Minibinder design against a putative gamma-glutamylcyclotransferase

The binder covers a mostly helical surface of a putative gamma-glutamylcyclotransferase from Microbacteriaceae, where hydrophobic side chains lie among charged ones. It is a 74-residue minibinder that meets the target through its first and third helices. All structures here are computed, and every gain, loss or unchanged result is likewise an estimate, with nothing measured.

Target sequence: MSRWAHDDQRPLFAYGSLQFPMVHNAVLGRRAEIVRAQVSDWVPVRLSNRPFPALVSRSGAVTEGILFLDLSVDERSAMDEFEGPFYDLVGVRTIEGVDAVTYAANTTAPLSHVDEDHTRLVKWSPETFIRGDLPDYESRLVSWLAS

Starting binder: MTLEELQDKMFDILKEIKKTSSDEEIEKGKERLKNILEEFIEEHKDDEEMQELAKLIFEPYVNVIDKYMALKNQ

Predicted starting complex, target first:
Amino acid sequence: MSRWAHDDQRPLFAYGSLQFPMVHNAVLGRRAEIVRAQVSDWVPVRLSNRPFPALVSRSGAVTEGILFLDLSVDERSAMDEFEGPFYDLVGVRTIEGVDAVTYAANTTAPLSHVDEDHTRLVKWSPETFIRGDLPDYESRLVSWLAS
Amino acid sequence: MTLEELQDKMFDILKEIKKTSSDEEIEKGKERLKNILEEFIEEHKDDEEMQELAKLIFEPYVNVIDKYMALKNQ
């Protein structure tokens, strides 16, 4: 089931692996129109046993990412399938003043914590993705070149 | 230059490769990737971690070109 409202046309804010051209080209089969953006009061957190993040509420935080401005209905479905079950699609307003949507952690997301005695979450970073996961997208990008 | 900008520049090389059937121009793409990496490394010559991350980004892009050339020339 799609998480997108039937007639939703808001841009998608991406803060995790979709920021990487190697990833979003694999999902979309093309380079989408994107711009840099920031959202306040959200932070990306690492999921337990997974290399990708989920966005959670955090007063005072600022998270950088990108907006996908021109996704078609079919491309929105592709994004929805790519993100999987740990996210709800929620409305956000960027610092730049754009009304957008983003995939934020839902109640089933297995958020990583620093230690047993603290509720502090493990932040996700682009560095950890580069070190461990970027090569997994090579074959998708070869397919994109050949198309 | 940031790591994000590095990746954007390297992806732009792949966009140019997608537009050509010339094996020579595709091979030149690998040289262009290397030149971008060398520029980044020089800018960050006192930051070994940043240099390492840049190399980790570079390697998949070269591998993609090599795999694409192998596929194209079967």

Each candidate applies one or more swaps to the running best, initially the starting binder.

The first candidate is D8N+F11L+I17K. Binder Asp8 forms a salt bridge with target Arg31, Phe11 rests against the target's Pro21, Asn25, Arg31 and Trp144, and Ile17 grazes its Leu145. Bearing these swaps, the binder is predicted to bind less strongly. Asn8 touches Pro21 and Arg31 without the bridge, Leu11 keeps only Asn25, and Lys17 has no steady partner. Losing both a charge pair and a broad aromatic face could explain the decline, though the swaps cannot be judged separately.

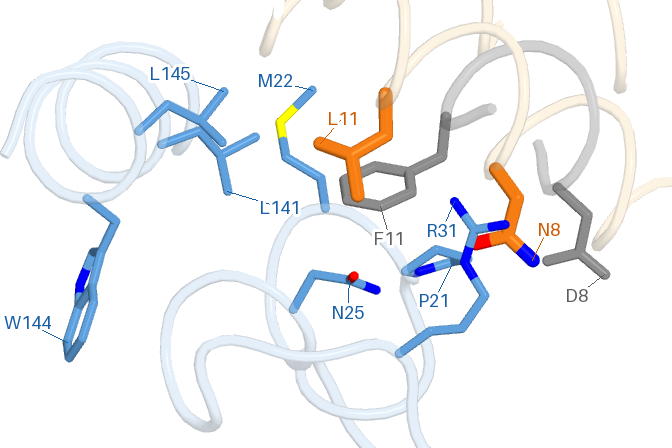
F11L and D8N near target Pro21, Asn25, Arg31 and Trp144, with old side chains gray, new ones orange and target residues blue. Throughout, dashed lines are the polar contacts of just the one model drawn; the description keeps to bonds found in a majority of the models.

P60L replaces a proline in the binder's third helix that contacts target Met22, Pro135 and Glu138. Applied to this binder, it is predicted to be highly detrimental. No reliable bound arrangement emerges, so there are no new contacts to explain the loss.

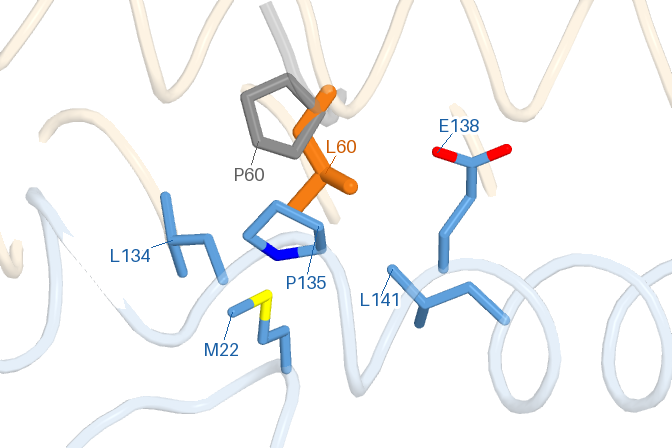
P60L with target Met22, Leu134, Pro135 and Glu138.

L56M changes a binder leucine lying against target Arg131. In comparison to the running best, this candidate shows a large loss of predicted affinity. Its placement on the target is uncertain, and why so conservative a swap costs so much is unclear.

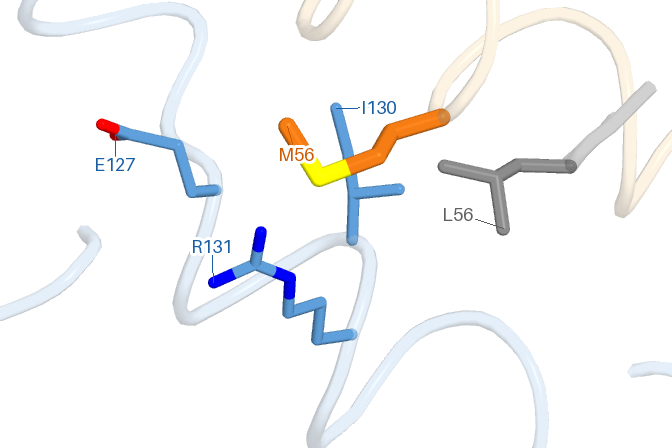
L56M beside target Glu127, Ile130 and Arg131.

I17N alters the binder isoleucine that only brushes target Leu145. When it is introduced, the modelled complex is much weaker and has no dependable geometry. So light a contact hardly accounts for this. Ile17 may instead support the binder's own fold, which would also fit the decline in the candidate containing Lys17.

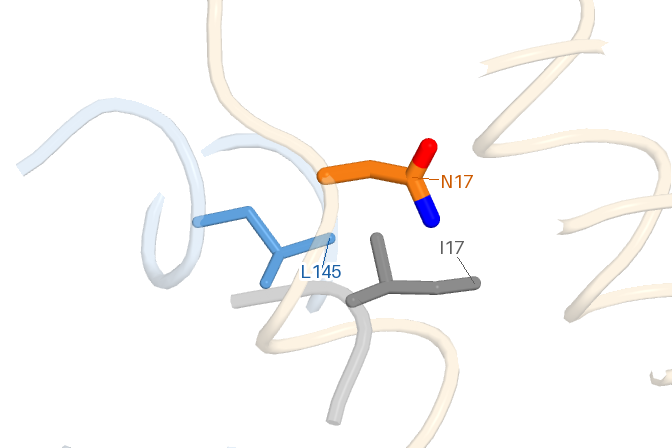
I17N near target Leu145.

D8T+F11Y+L53Y changes the binder's bridge to target Arg31, its phenylalanine beside target Pro21 and Trp144, and Leu53, which sits against the target's Glu127, Ile130 and Arg131. With these swaps, the binder is expected to bind far less strongly. It cannot be placed with confidence, and any of the swaps could be responsible.

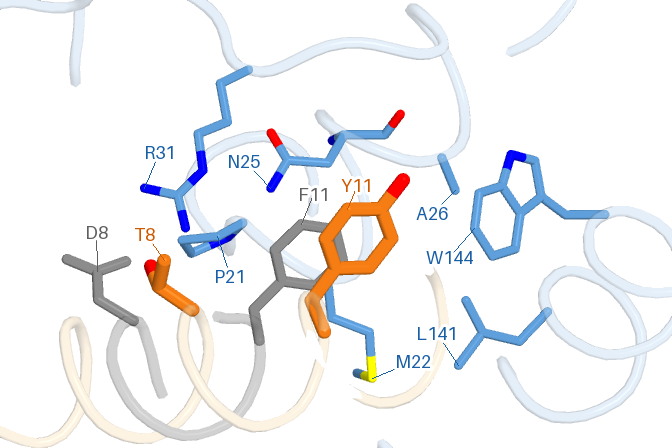
F11Y and D8T with target Pro21, Asn25, Arg31 and Trp144.

N63Y replaces a binder asparagine that hydrogen-bonds to target Glu138. The swap is predicted to be very harmful to binding, and the model settles on no clear complex. A bulky ring may fit poorly where the small amide meets the carboxylate.

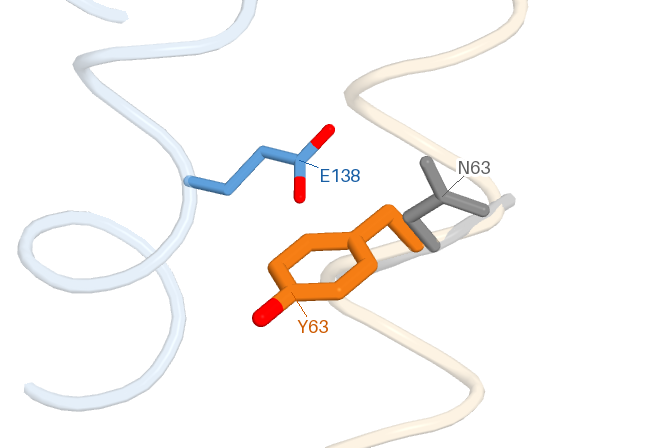
N63Y, laid onto the earlier design's pose, beside target Glu138.

Next comes Q7N+K15M+P60L. Binder Gln7 touches target Phe20, Lys15 lies on target Trp144 close to the like charge of Arg31, and Pro60 meets the target's Met22, Pro135 and Glu138. Compared with the running best, this candidate shows a gain in predicted affinity, and all three swaps are carried forward. Asn7 contacts Phe20, Pro21 and Met22, Met15 lies against Arg31 and Trp144, and Leu60 meets Leu134 and Glu138. Binder Leu3 also reaches target Ile130, while Asn63 gives up its hydrogen bond. Methionine plausibly removes repulsion while keeping a long chain against the tryptophan, but no swap can take sole credit. Since P60L alone fares badly, its effect appears to depend on the accompanying changes.

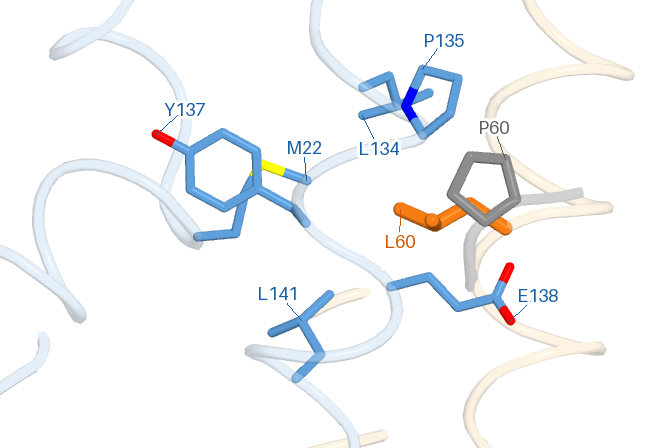
P60L among target Met22, Leu134, Pro135, Glu138 and Leu141.

In F11Q+E52A+N63Q, the binder's Phe11 starts out surrounded by target Pro21, Met22, Asn25, Arg31, Leu141 and Trp144. Its Glu52 pairs with target Arg131, and its Asn63 now just skims Glu138. With these swaps introduced, the computed complex is much weaker, with no trustworthy binding mode. Giving up a well-enclosed ring and a salt bridge together is a likely cause.

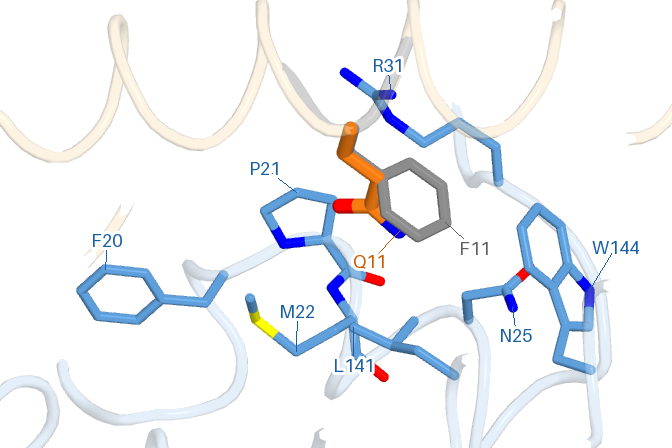
F11Q, laid onto the earlier design's pose, with target Pro21, Met22, Arg31, Leu141 and Trp144.

V62S changes a third-helix valine with no lasting target contact. Bearing it, the binder is predicted to bind with about the same strength, and the running best stays. Ser62 also remains clear of the target, which probably explains the tolerance.

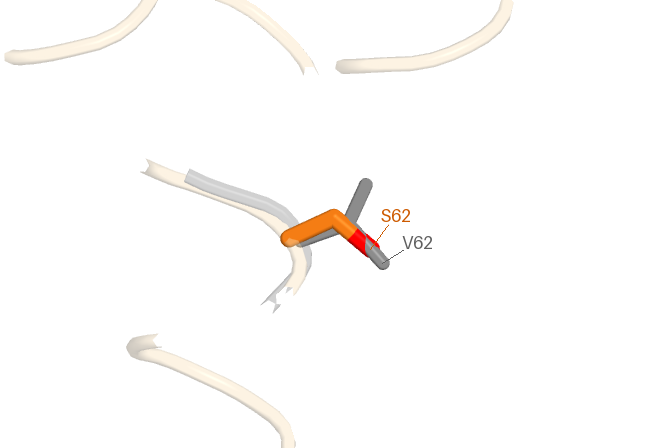
V62S, with no target residue close enough to be drawn.

L53V shortens the binder leucine that rests on target Glu127, Ile130 and Arg131. Applied here, it is predicted to be strongly detrimental. Val53 only grazes Arg131, and the salt bridge from binder Glu52 to that arginine disappears. Binder Asn7 and Phe11 also lose contact with target Phe20 and Arg31, respectively. Leucine's reach seems necessary to seat the binder, and beta-branched valine also suits a helix less well.

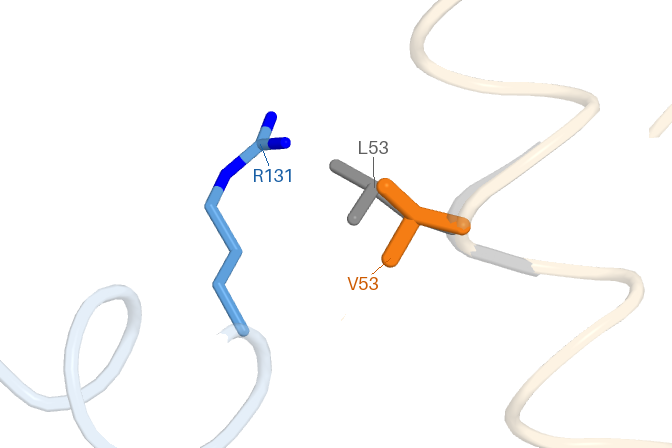
L53V beside target Arg131, with the old binder laid onto the new pose.

N7Q+D8S+D12E changes binder Asn7, which touches target Phe20, Pro21 and Met22, along with two aspartates that form salt bridges with target Arg31. Against the running best, the candidate shows a large drop in expected affinity. Gln7 keeps Phe20 and Pro21, Ser8 touches Pro21 and hydrogen-bonds to Arg31, and Glu12 finds no stable partner. Binder Phe11 also leaves Arg31. Losing the charge pairing around that arginine may be the main cost, although no swap is isolated.

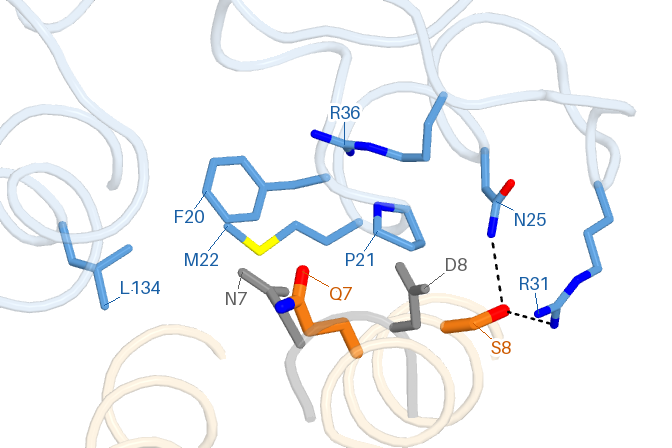
N7Q and D8S near target Phe20, Pro21, Met22 and Arg31.

E4I replaces a glutamate early in the binder's first helix, which by now lies against target Phe20 and Pro126. When it is introduced, the predicted complex is tighter, and this becomes the running best. Ile4 contacts target Gln19 and Phe20, and binder Glu5 gains a salt bridge with target Arg36. A hydrocarbon side chain probably suits the phenyl ring better than a carboxylate does, while the neighboring glutamate supplies the charge.

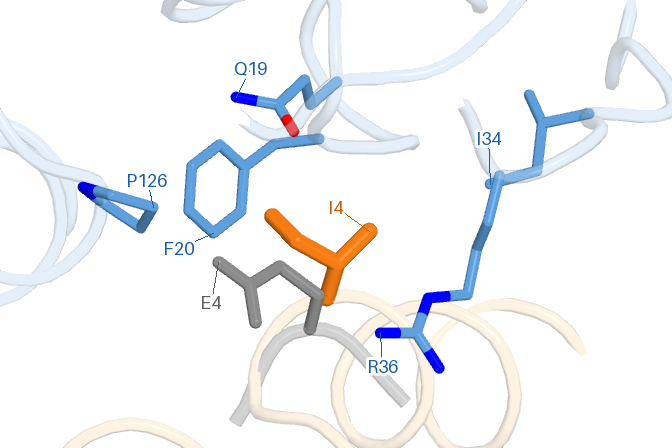
E4I with target Gln19, Phe20, Arg36 and Pro126.

I4L+F11Y+L14F alters the binder's Ile4 on target Gln19 and Phe20, its enclosed Phe11, and its Leu14 on target Leu141 and Leu145. Carrying these swaps, the binder is modelled as binding less strongly. Leu4 adds Pro126, Tyr11 hydrogen-bonds to Asn25 but loses Leu141 and Trp144, and Phe14 adds Trp144. Binder Lys18 loses its packing and hydrogen bond with that tryptophan. The larger rings may disturb the fit around Trp144, outweighing the added contacts.

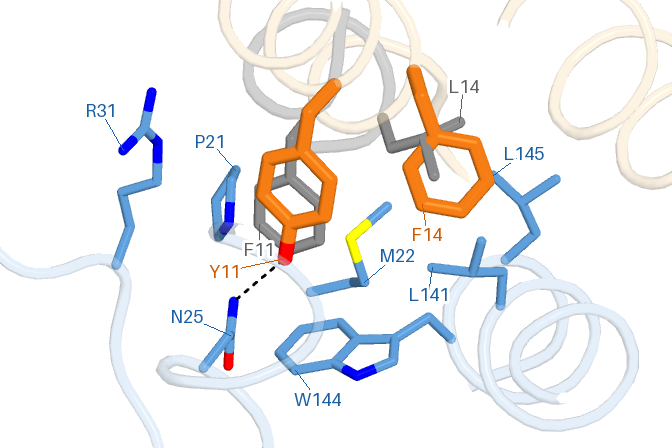
F11Y and L14F near target Asn25, Leu141, Trp144 and Leu145.

L56M returns on the current binder, where Leu56 rests on target Ile130. This time it is predicted to be roughly neutral, and it is not kept. Met56 touches both Ile130 and Arg131, while binder Glu5 loses its bridge to target Arg36. The contrast with the earlier result suggests that the intervening swaps make the interface more tolerant here.

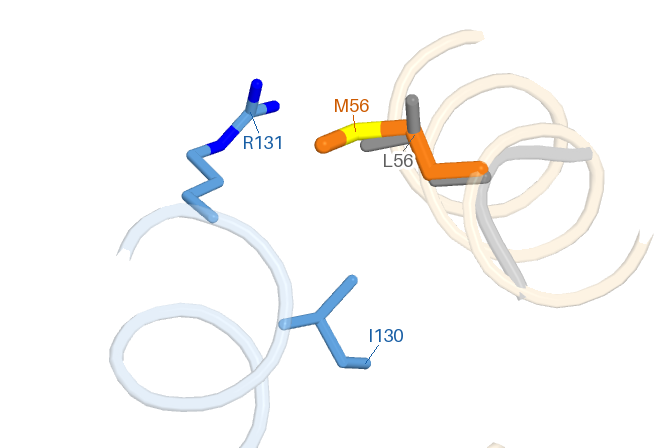
L56M beside target Ile130 and Arg131.

D8Y replaces the binder aspartate that lies against target Arg31 and forms a salt bridge with it. Relative to the running best, the candidate shows a gain in computed affinity and takes its place. Tyr8 spreads across the target's Pro21, His24, Arg31 and Ile34 and hydrogen-bonds to the backbone of Gln19. That broad, anchored contact probably repays the lost bridge, especially as binder Asp12 still pairs with Arg31. The asparagine, threonine and serine tried here, always with other swaps, offer no comparable surface.

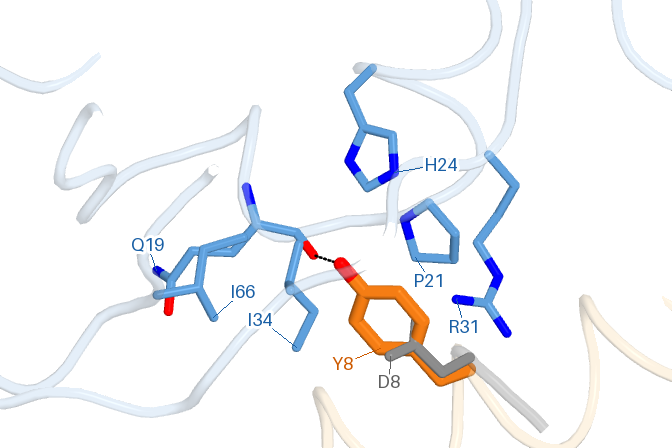
D8Y among target Gln19, Pro21, His24, Arg31 and Ile34.

E49Y+L53A+Y61V changes the binder's third helix, where Glu49 pairs with target Arg131, Leu53 covers target Glu127, Ile130 and Arg131, and Tyr61 touches target Met22. Once these are introduced, the predicted complex is far weaker. Tyr49 lies against Glu127 and Arg131, with a backbone hydrogen bond in place of the salt bridge. Ala53 keeps only Ile130, and Val61 loses touch with the target. Binder Tyr8 also loses its hydrogen bond. Shrinking position 53 probably contributes, as with L53V, but the other swaps may share the cost.

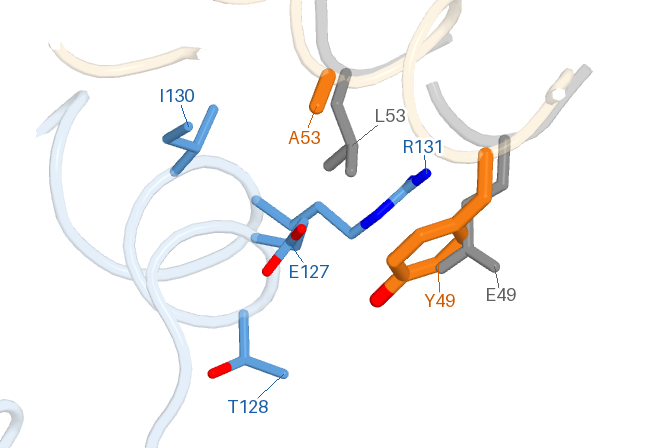
E49Y and L53A with target Glu127, Ile130 and Arg131.

The best design overall carries E4I+Q7N+D8Y+K15M+P60L. It is predicted to bind far better than the starting binder, with a confidently modelled interface.

Final binder: MTLIELNYKMFDILMEIKKTSSDEEIEKGKERLKNILEEFIEEHKDDEEMQELAKLIFELYVNVIDKYMALKNQ

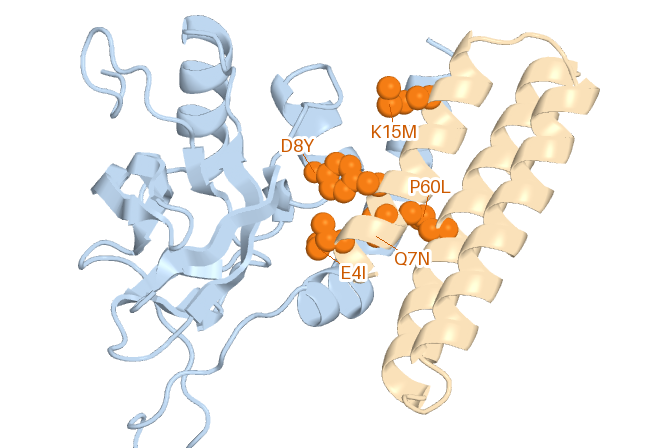
The whole final complex, with the target pale blue, the binder pale orange and side chains that differ from the start as orange spheres.

On the binder's first helix, the predictions favor a hydrophobic residue at position 4 against target Phe20 and a tyrosine at 8 that reaches the backbone of target Gln19. They also favor keeping Phe11 and Leu14 by target Leu141, although these are only ever changed alongside other residues. Asn7, Met15 and Leu60 are supported as a set, with the uncharged methionine beside target Arg31 and Trp144.

On the third helix, the predictions favor a full-length leucine at 53 against target Ile130 and Arg131, while binder Val64 and Tyr68 continue the hydrophobic contact along target Leu141, Val142, Leu145 and Ala146. In the best model, the binder's acidic Glu5, Asp12, Glu49 and Glu52 pair with the target's arginines, and its Lys67 pairs with target Glu138.

The computed results argue against shrinking binder positions 11 or 53, putting a polar residue at 17 or a bulky ring at 63, and removing both salt bridges to target Arg31 at once. Swaps at 56 and 60 fare differently in different backgrounds, so they need judging in the sequence that will carry them.